Side-chain substitutions in a nanobody modeled against a DUF721 protein

The target was a DUF721 domain-containing protein from Comamonadaceae.

Target sequence: MKPRHQHQFSLLQASENNPSLAQLMARQKASSVRLQAIEGLIPPMLRPLVKGGPFEDGAWCLMLSNNTTAAKMRQLLPIFEEKLRACGLEVKSIRLKVNRQI

Starting nanobody, numbered sequentially along the chain: QVQLQESGGGLVQPGGSLRLSCTASESSAIPLTVGWYRQISGKERELVARINMGSGNADYSDSVKGRFTITRDNTKNTVYLQMNSLKRGDTAVYYCNADLQEGSDYELIWGQGTQVTVSS

Predicted structure:
């Protein structure tokens, strides 16, 4: 009877054999690292209203809860970009998207 | 996705002129502020000139005031930087930067940069 652990390939091995999966995992990590780098620059009242979005081809998206948060965060975008550049986490763009349900 | 296309860089002698252009790709996003920044080798990126796309008001750094002129053409989604009386100290990579709005969404975007070299 073969051990059952032979059927449990690691996610790392699967990602190495599937370029599309490896790209997705790399994009998610790229977003997380960037959000972590700027988190301290986000006013505490706004932090729960901001979530990391996709990072693809140098474009980074931040998901925001409402229009008021987006307007306030817009003013911080230059500071975020400067921080990311100083950390070697450059972006071509930062997009603020409002994720609202009506 | 909006992209910025910069052009007009190159090699020029001291005292010469160049004209840079920055064109936003066709999109529903509305440019609010467009500017030129430069990075002199070994230094941080710095503002050169900035224009409000609605009002046409422009701001300049002290180092370029009187020599450089920023203008807009809203019909082409293009901003120009006319650089006159160039000095060796103006040698840098010049980046276009745009602050855009599309509905409730905002975007800050950089171009890839264009090299300006002032040398004899």
């Amino acid at each position: 009877m073969k051990p059952r652990h032979q059927h449990q390939f690691s996610l790392l091995q699967a990602s190495e054999n599937n370029p599309s999966l490896a790209q997705l995992m790399a994009r998610q990590k790229a977003s997380s690292v960037r959000l972590q780098a700027i988190e301290g620059l986000i006013p505490p009242m706004l932090r729960p209203l901001v979530k990391g979005g996709p990072f693809e081809d140098g474009a980074w998206c931040l998901m925001l809860s409402n229009n008021t948060t987006a307007a306030k965060m817009r003013q911080l975008l230059p500071i975020f970009e400067e921080k990311l550049r100083a950390c070697g986490l450059e972006v071509k763009s930062i997009r603020l998207k409002v994720n609202r349900q009506i | 996705q909006v992209q910025l296309q910069e052009s007009g860089g190159g090699l020029v002698q001291p005292g010469g002129s160049l004209r840079l252009s920055c064109t936003a790709s066709e999109s529903s996003a509305i440019p609010l502020t467009v500017g030129w920044y430069r990075q002199i080798s070994g230094k941080e990126r710095e503002l050169v000139a900035r224009i409000n796309m609605g009002s046409g008001n422009a701001d300049y750094s002290d180092s370029v005031k009187g020599r450089f002129t920023i203008t807009r053409d809203n019909t082409k989604n293009t901003v120009y930087l006319q650089m006159n009386s160039l000095k060796r100290g103006d040698t840098a990579v010049y980046y276009c930067n745009a602050d855009l709005q599309e509905g409730s969404d905002y975007e800050l975007i950089w171009g890839q940069g264009t090299q300006v070299t002032v040398s004899s």

All structures here were modeled, and the effects on binding are estimates that no experiment has tested.

The first design made the substitution L32->E in CDR1, where leucine only grazed the target's R74. This was computed to be strongly unfavorable, and the nanobody could not be placed reliably. An acid beside an arginine looks attractive, but the binder's D99 already paired with R74, so a second carboxylate may have crowded it. The starting nanobody remained the incumbent, the best design so far.

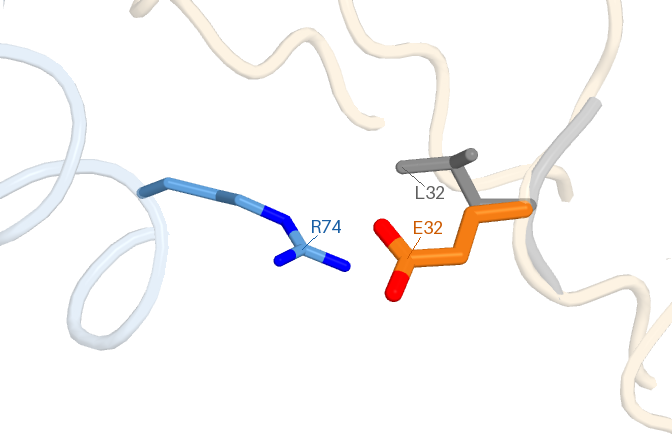
L32->E beside target R74, laid onto the earlier pose, with the old side chain gray, the new one orange and target residues blue. The close-ups each come from a single predicted structure, whose polar contacts are dashed; a bond that most other predictions lack is treated as absent in the text.

In CDR3, E102->M replaced a glutamate that formed a salt bridge with the target's R95. The change was computed to be unfavorable and was dropped. Methionine still lay against R95, but nonpolar contact apparently did not repay the lost charge pairing.

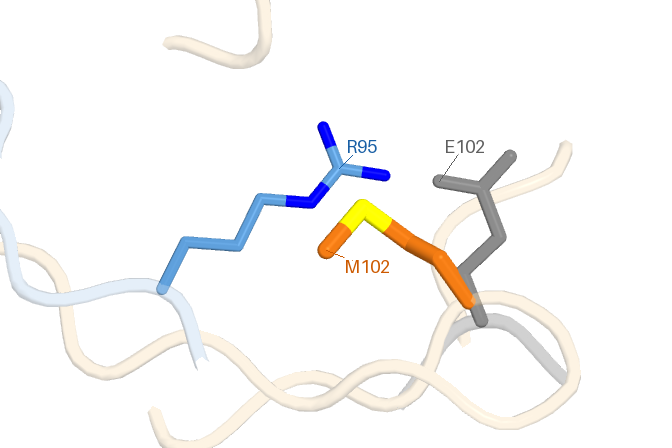
E102->M with target R95.

D105->M altered another CDR3 acid, one that paired with the target's R95, rested against K97 and hydrogen-bonded to the backbone of V98. The computed effect was strongly unfavorable, with no dependable binding arrangement. Methionine offers neither a charge nor a good hydrogen-bond acceptor, and this basic patch probably called for a carboxylate.

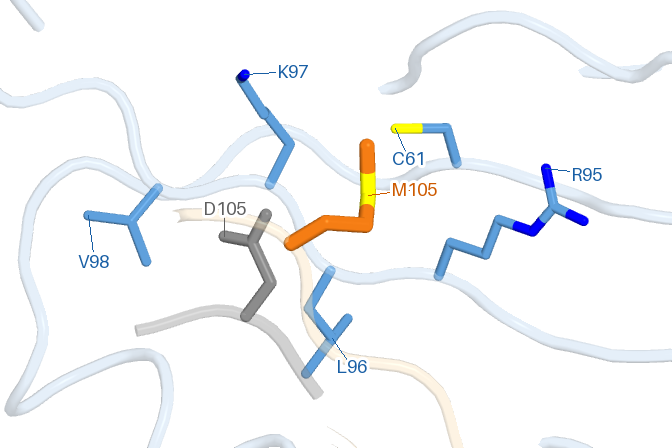
D105->M with target R95, K97 and V98.

Next, D99->L removed the CDR3 aspartate that made a salt bridge with the target's R74. This substitution was computed to be favorable, and the design became the incumbent. Leucine lay against R74, although the binder's E102 lost its bridge to R95 and W110 lost its hydrogen bond to E81. Arginine has a hydrocarbon stem and the target's L77 is nearby, so a nonpolar side chain may have fitted better than a partly buried charge.

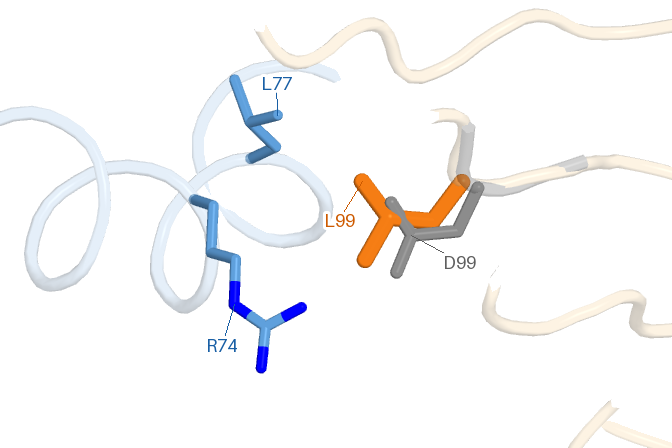
D99->L with target R74 and L77.

S104->F and L108->I came together in CDR3. Serine had hydrogen-bonded to the target's N67 and touched V98, while leucine met L77 and P78 and shared a backbone hydrogen bond with I94. The pair was computed to be strongly unfavorable, leaving the binding position uncertain. Either the bulky ring or isoleucine's branch near the backbone could have spoiled the fit.

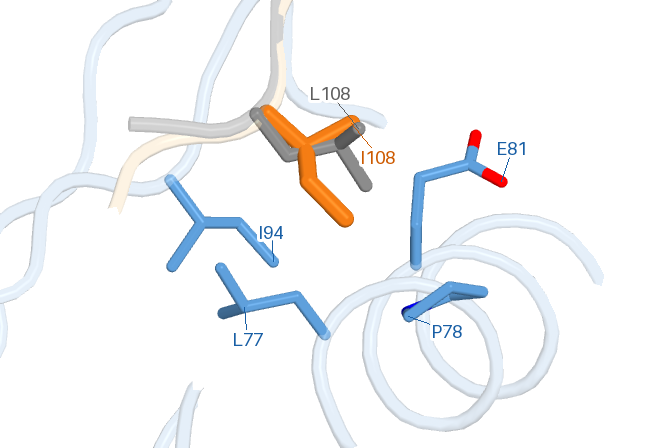
L108->I laid onto the earlier pose, with target L77, P78, E81 and I94.

Y106->F deleted the hydroxyl from a CDR3 tyrosine that nestled against the target's A70, R74 and L96 and made a backbone hydrogen bond with L96. Small as it was, the change was computed to be strongly unfavorable, and no trustworthy complex emerged. The contacts do not explain this, since the hydroxyl had no identified partner.

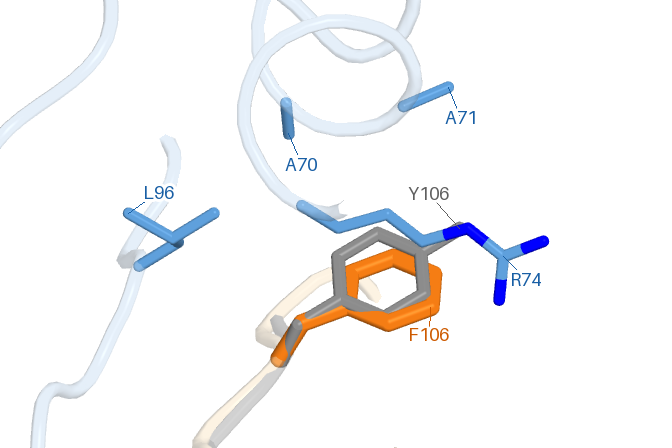
Y106->F laid onto the earlier pose, with target A70, A71, R74 and L96.

S104->T added a methyl group to the serine that hydrogen-bonded to the target's N67 and touched V98. The computed effect was essentially neutral, so the incumbent stayed. Threonine touched both residues without the hydrogen bond, and the binder's E102 regained its bridge to R95. That hydrogen bond seemed dispensable.

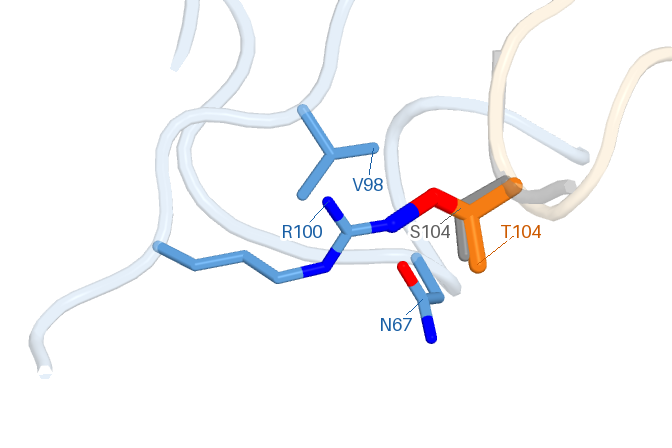
S104->T with target N67, V98 and R100.

L99->E put an acid in place of the leucine lying against the target's R74. It was computed to be strongly unfavorable, with no reliable placement. Aspartate had been tolerated here, so charge alone was an unlikely explanation. Glutamate's extra length may have pushed its carboxylate into less suitable, nonpolar surroundings.

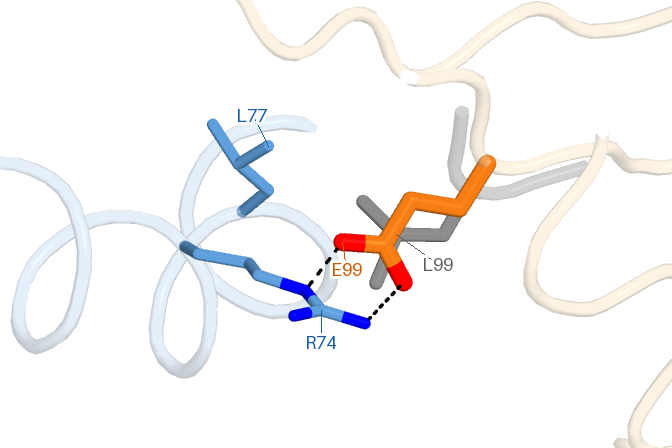
L99->E with target R74 and L77.

L99->R gave the opposite charge to that same neighbor of the target's R74. This too was computed to be strongly unfavorable, and the complex was poorly defined. Repulsion between the arginines and excess length were plausible causes. Leucine was kept.

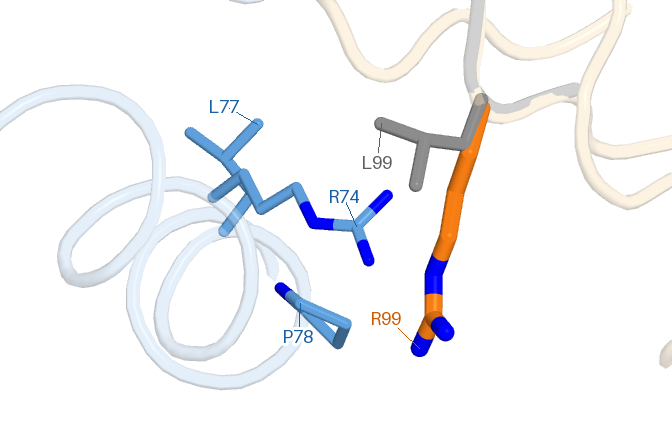
L99->R laid onto the earlier pose, with target R74, L77 and P78.

The next design combined Q101->E and E107->M in CDR3. Q101 had no consistent target contact, whereas E107 lay along the target's S93 and R95, hydrogen-bonding to the first and forming a salt bridge with the second. Together they were computed to be favorable, and both entered the incumbent. M107 still covered S93 and R95, while E101 found no lasting partner. The binder's E102 recovered its bridge to R95 and W110 its bond to E81, but R45 lost a bridge to E81, and S104 left N67 and V98. Methionine may have suited the arginine's stem while other acids satisfied its charge, though neither substitution could be credited alone.

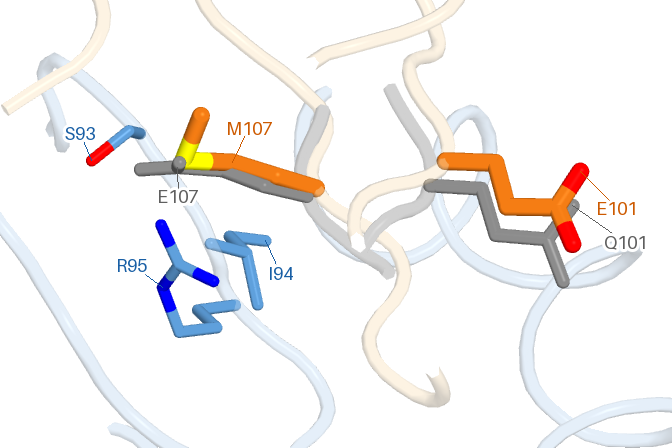
E107->M and Q101->E, with target S93, I94 and R95.

L32->I and M107->Y replaced a leucine now resting against the target's R74 and the methionine covering S93 and R95. The combination was computed to be strongly unfavorable and yielded no credible binding arrangement. A rigid ring might have fitted the target's strand less well than flexible methionine, but altered branching at position 32 could equally have been responsible.

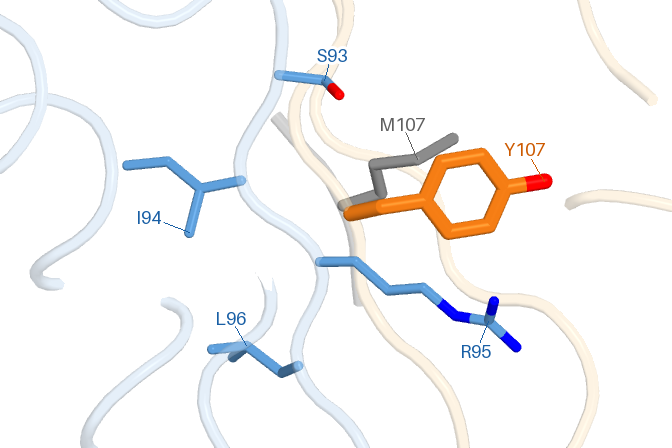
M107->Y with target S93, I94, R95 and L96.

L32->E was then tried on the current incumbent, whose leucine lay against the target's R74. This time it was computed to be favorable, and it was carried forward. E32 formed a salt bridge with R74, and the binder's L99 moved from R74 to L77 and P78. Binder D105 gained a bridge to K97, while M107 lost touch with S93. Of the three substitutions accepted since the first attempt, D99->L offered the likeliest explanation, having freed R74 from its former acidic partner. The value of a substitution can depend on its neighbors.

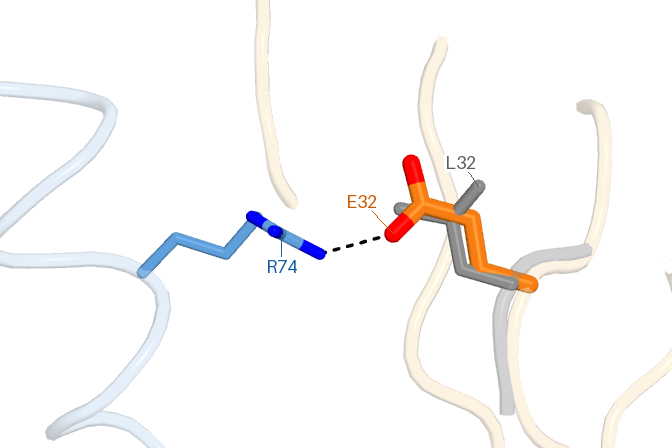
L32->E with target R74.

D105->Q and I109->Q changed the aspartate now bridging the target's R95 and K97 and a CDR3 isoleucine touching S93. The result was computed to be strongly unfavorable, without a settled binding position. Neutral glutamine cannot make salt bridges, which fitted the earlier outcome of D105->M, although I109->Q may also have contributed.

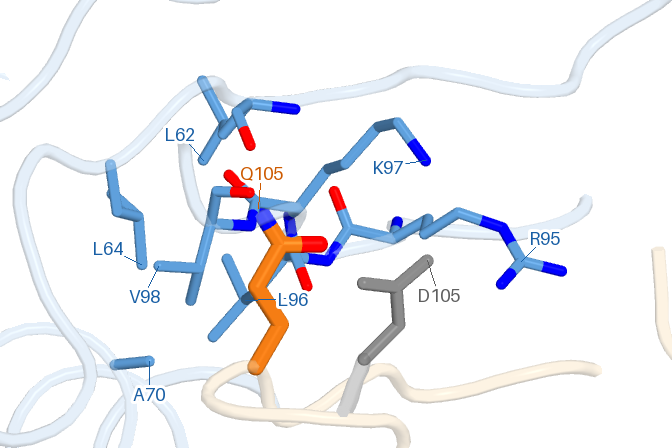
D105->Q laid onto the earlier pose, with target residues including R95, K97 and V98.

Y106->D and I109->L replaced the tyrosine seated against the target's A70, R74 and L96 and the isoleucine beside S93. This design was computed to be strongly unfavorable and could not be positioned reliably. Trading a broad ring for a short acid probably left a largely nonpolar surface uncovered, though the effect of I109->L was not isolated.

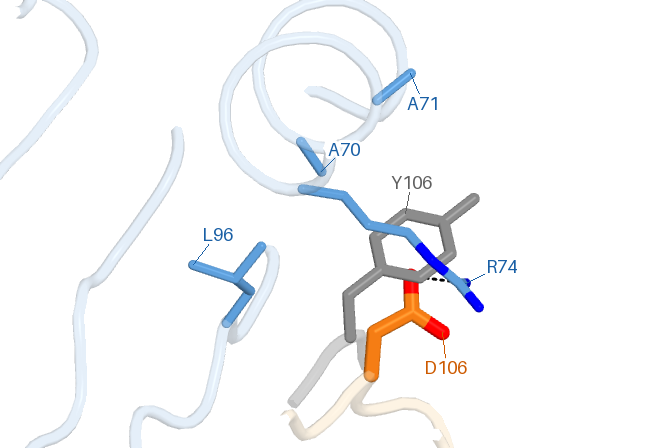
Y106->D with target A70, A71, R74 and L96.

L108->V shortened the leucine that touched the target's L77, P78 and E81 and shared a backbone hydrogen bond with I94. The substitution was computed to be unfavorable and was set aside. Valine kept those three neighbors, but the backbone bond disappeared and the nanobody shifted. Binder Y37, R45 and R50 newly met P78, E82 and Q75, respectively, while L99 left P78, E102 lost its bridge to R95, and D105 no longer rested against K97. Leucine's reach probably let it meet the helix while its backbone stayed paired with the strand.

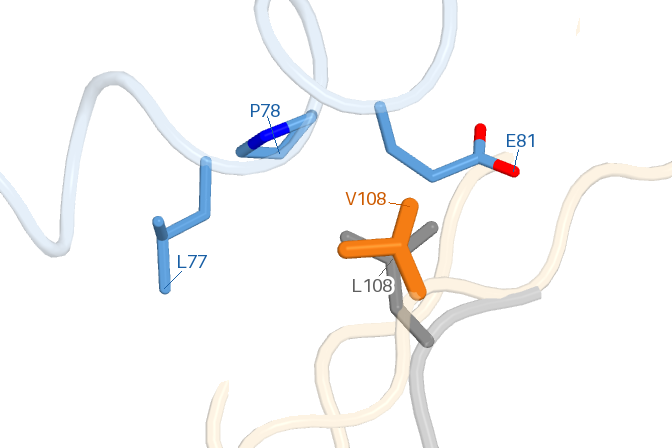
L108->V with target L77, P78 and E81, the old binder laid onto the new pose.

S104->G and D105->S trimmed a serine that only brushed the target's V98 and the aspartate paired with R95 and K97. The computed effect was strongly unfavorable, and no well-defined complex resulted. Losing the charge at 105 was again the likely cause, though glycine could also have loosened the loop.

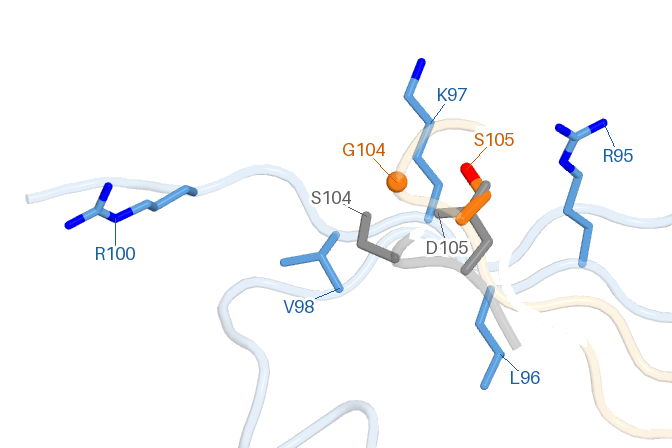
D105->S and S104->G, with target residues including R95, K97 and V98.

D105->E lengthened the acid bridging the target's R95 and K97 by one carbon. It was computed to be unfavorable, and the incumbent stayed. Glutamate kept the bridge to R95 but touched K97 without pairing with it, and the binder's L99 lost contact with P78. Charge apparently preserved the complex, while aspartate's shorter reach better served both basic residues.

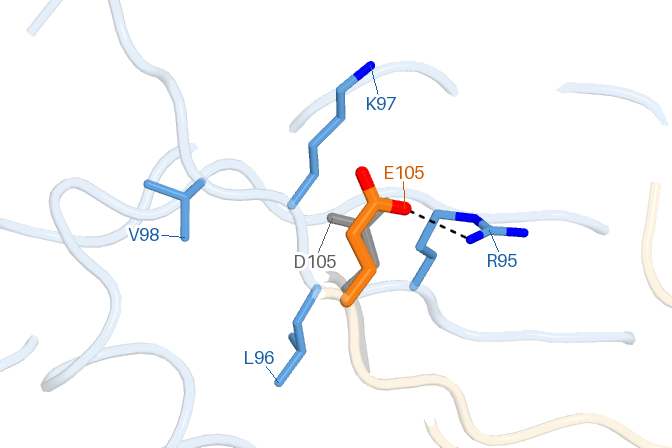
D105->E with target R95, L96, K97 and V98.

The best design overall carried L32->E, D99->L, Q101->E and E107->M. It was computed to be far more favorable than the starting nanobody, and its interface was modeled with confidence.

Final sequence: QVQLQESGGGLVQPGGSLRLSCTASESSAIPETVGWYRQISGKERELVARINMGSGNADYSDSVKGRFTITRDNTKNTVYLQMNSLKRGDTAVYYCNALLEEGSDYMLIWGQGTQVTVSS

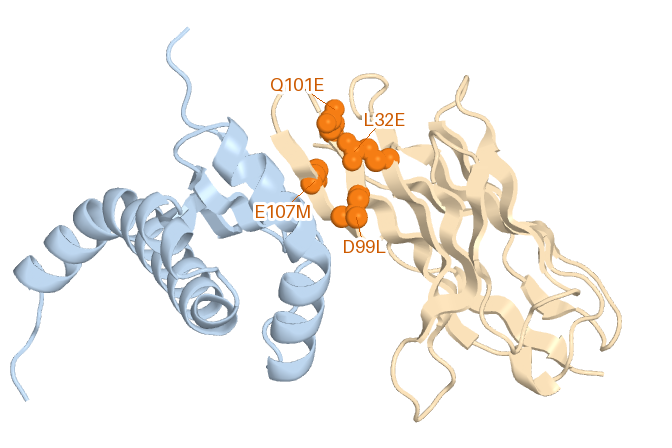
The final complex, with the target pale blue, the binder pale orange and side chains that differ from the start as orange spheres.

For this target, the predictions favor a binder that runs along an exposed strand while covering the neighboring helical surface. Backbone hydrogen bonds joined binder Y106, L108 and W110 to target L96, I94 and K92. The preferred side chains were tyrosine at 106, against target A70, R74 and L96, and leucines at 99 and 108, against L77 and P78. Binder I109 touched S93 and W110 hydrogen-bonded to E81, but neither was varied alone.

The predictions also favor carefully placed acids on the binder: aspartate at 105 for target R95 and K97, glutamate at 102 for R95, and glutamate at 32 for R74, seen with leucine at 99. Methionine at 107 was favored in company with E101, and position 104 accepted serine or threonine. They argue against neutralizing 102 or 105, lengthening 105, shortening 108, replacing Y106 even with phenylalanine, placing a long charged side chain at 99, or putting acids at both 32 and 99.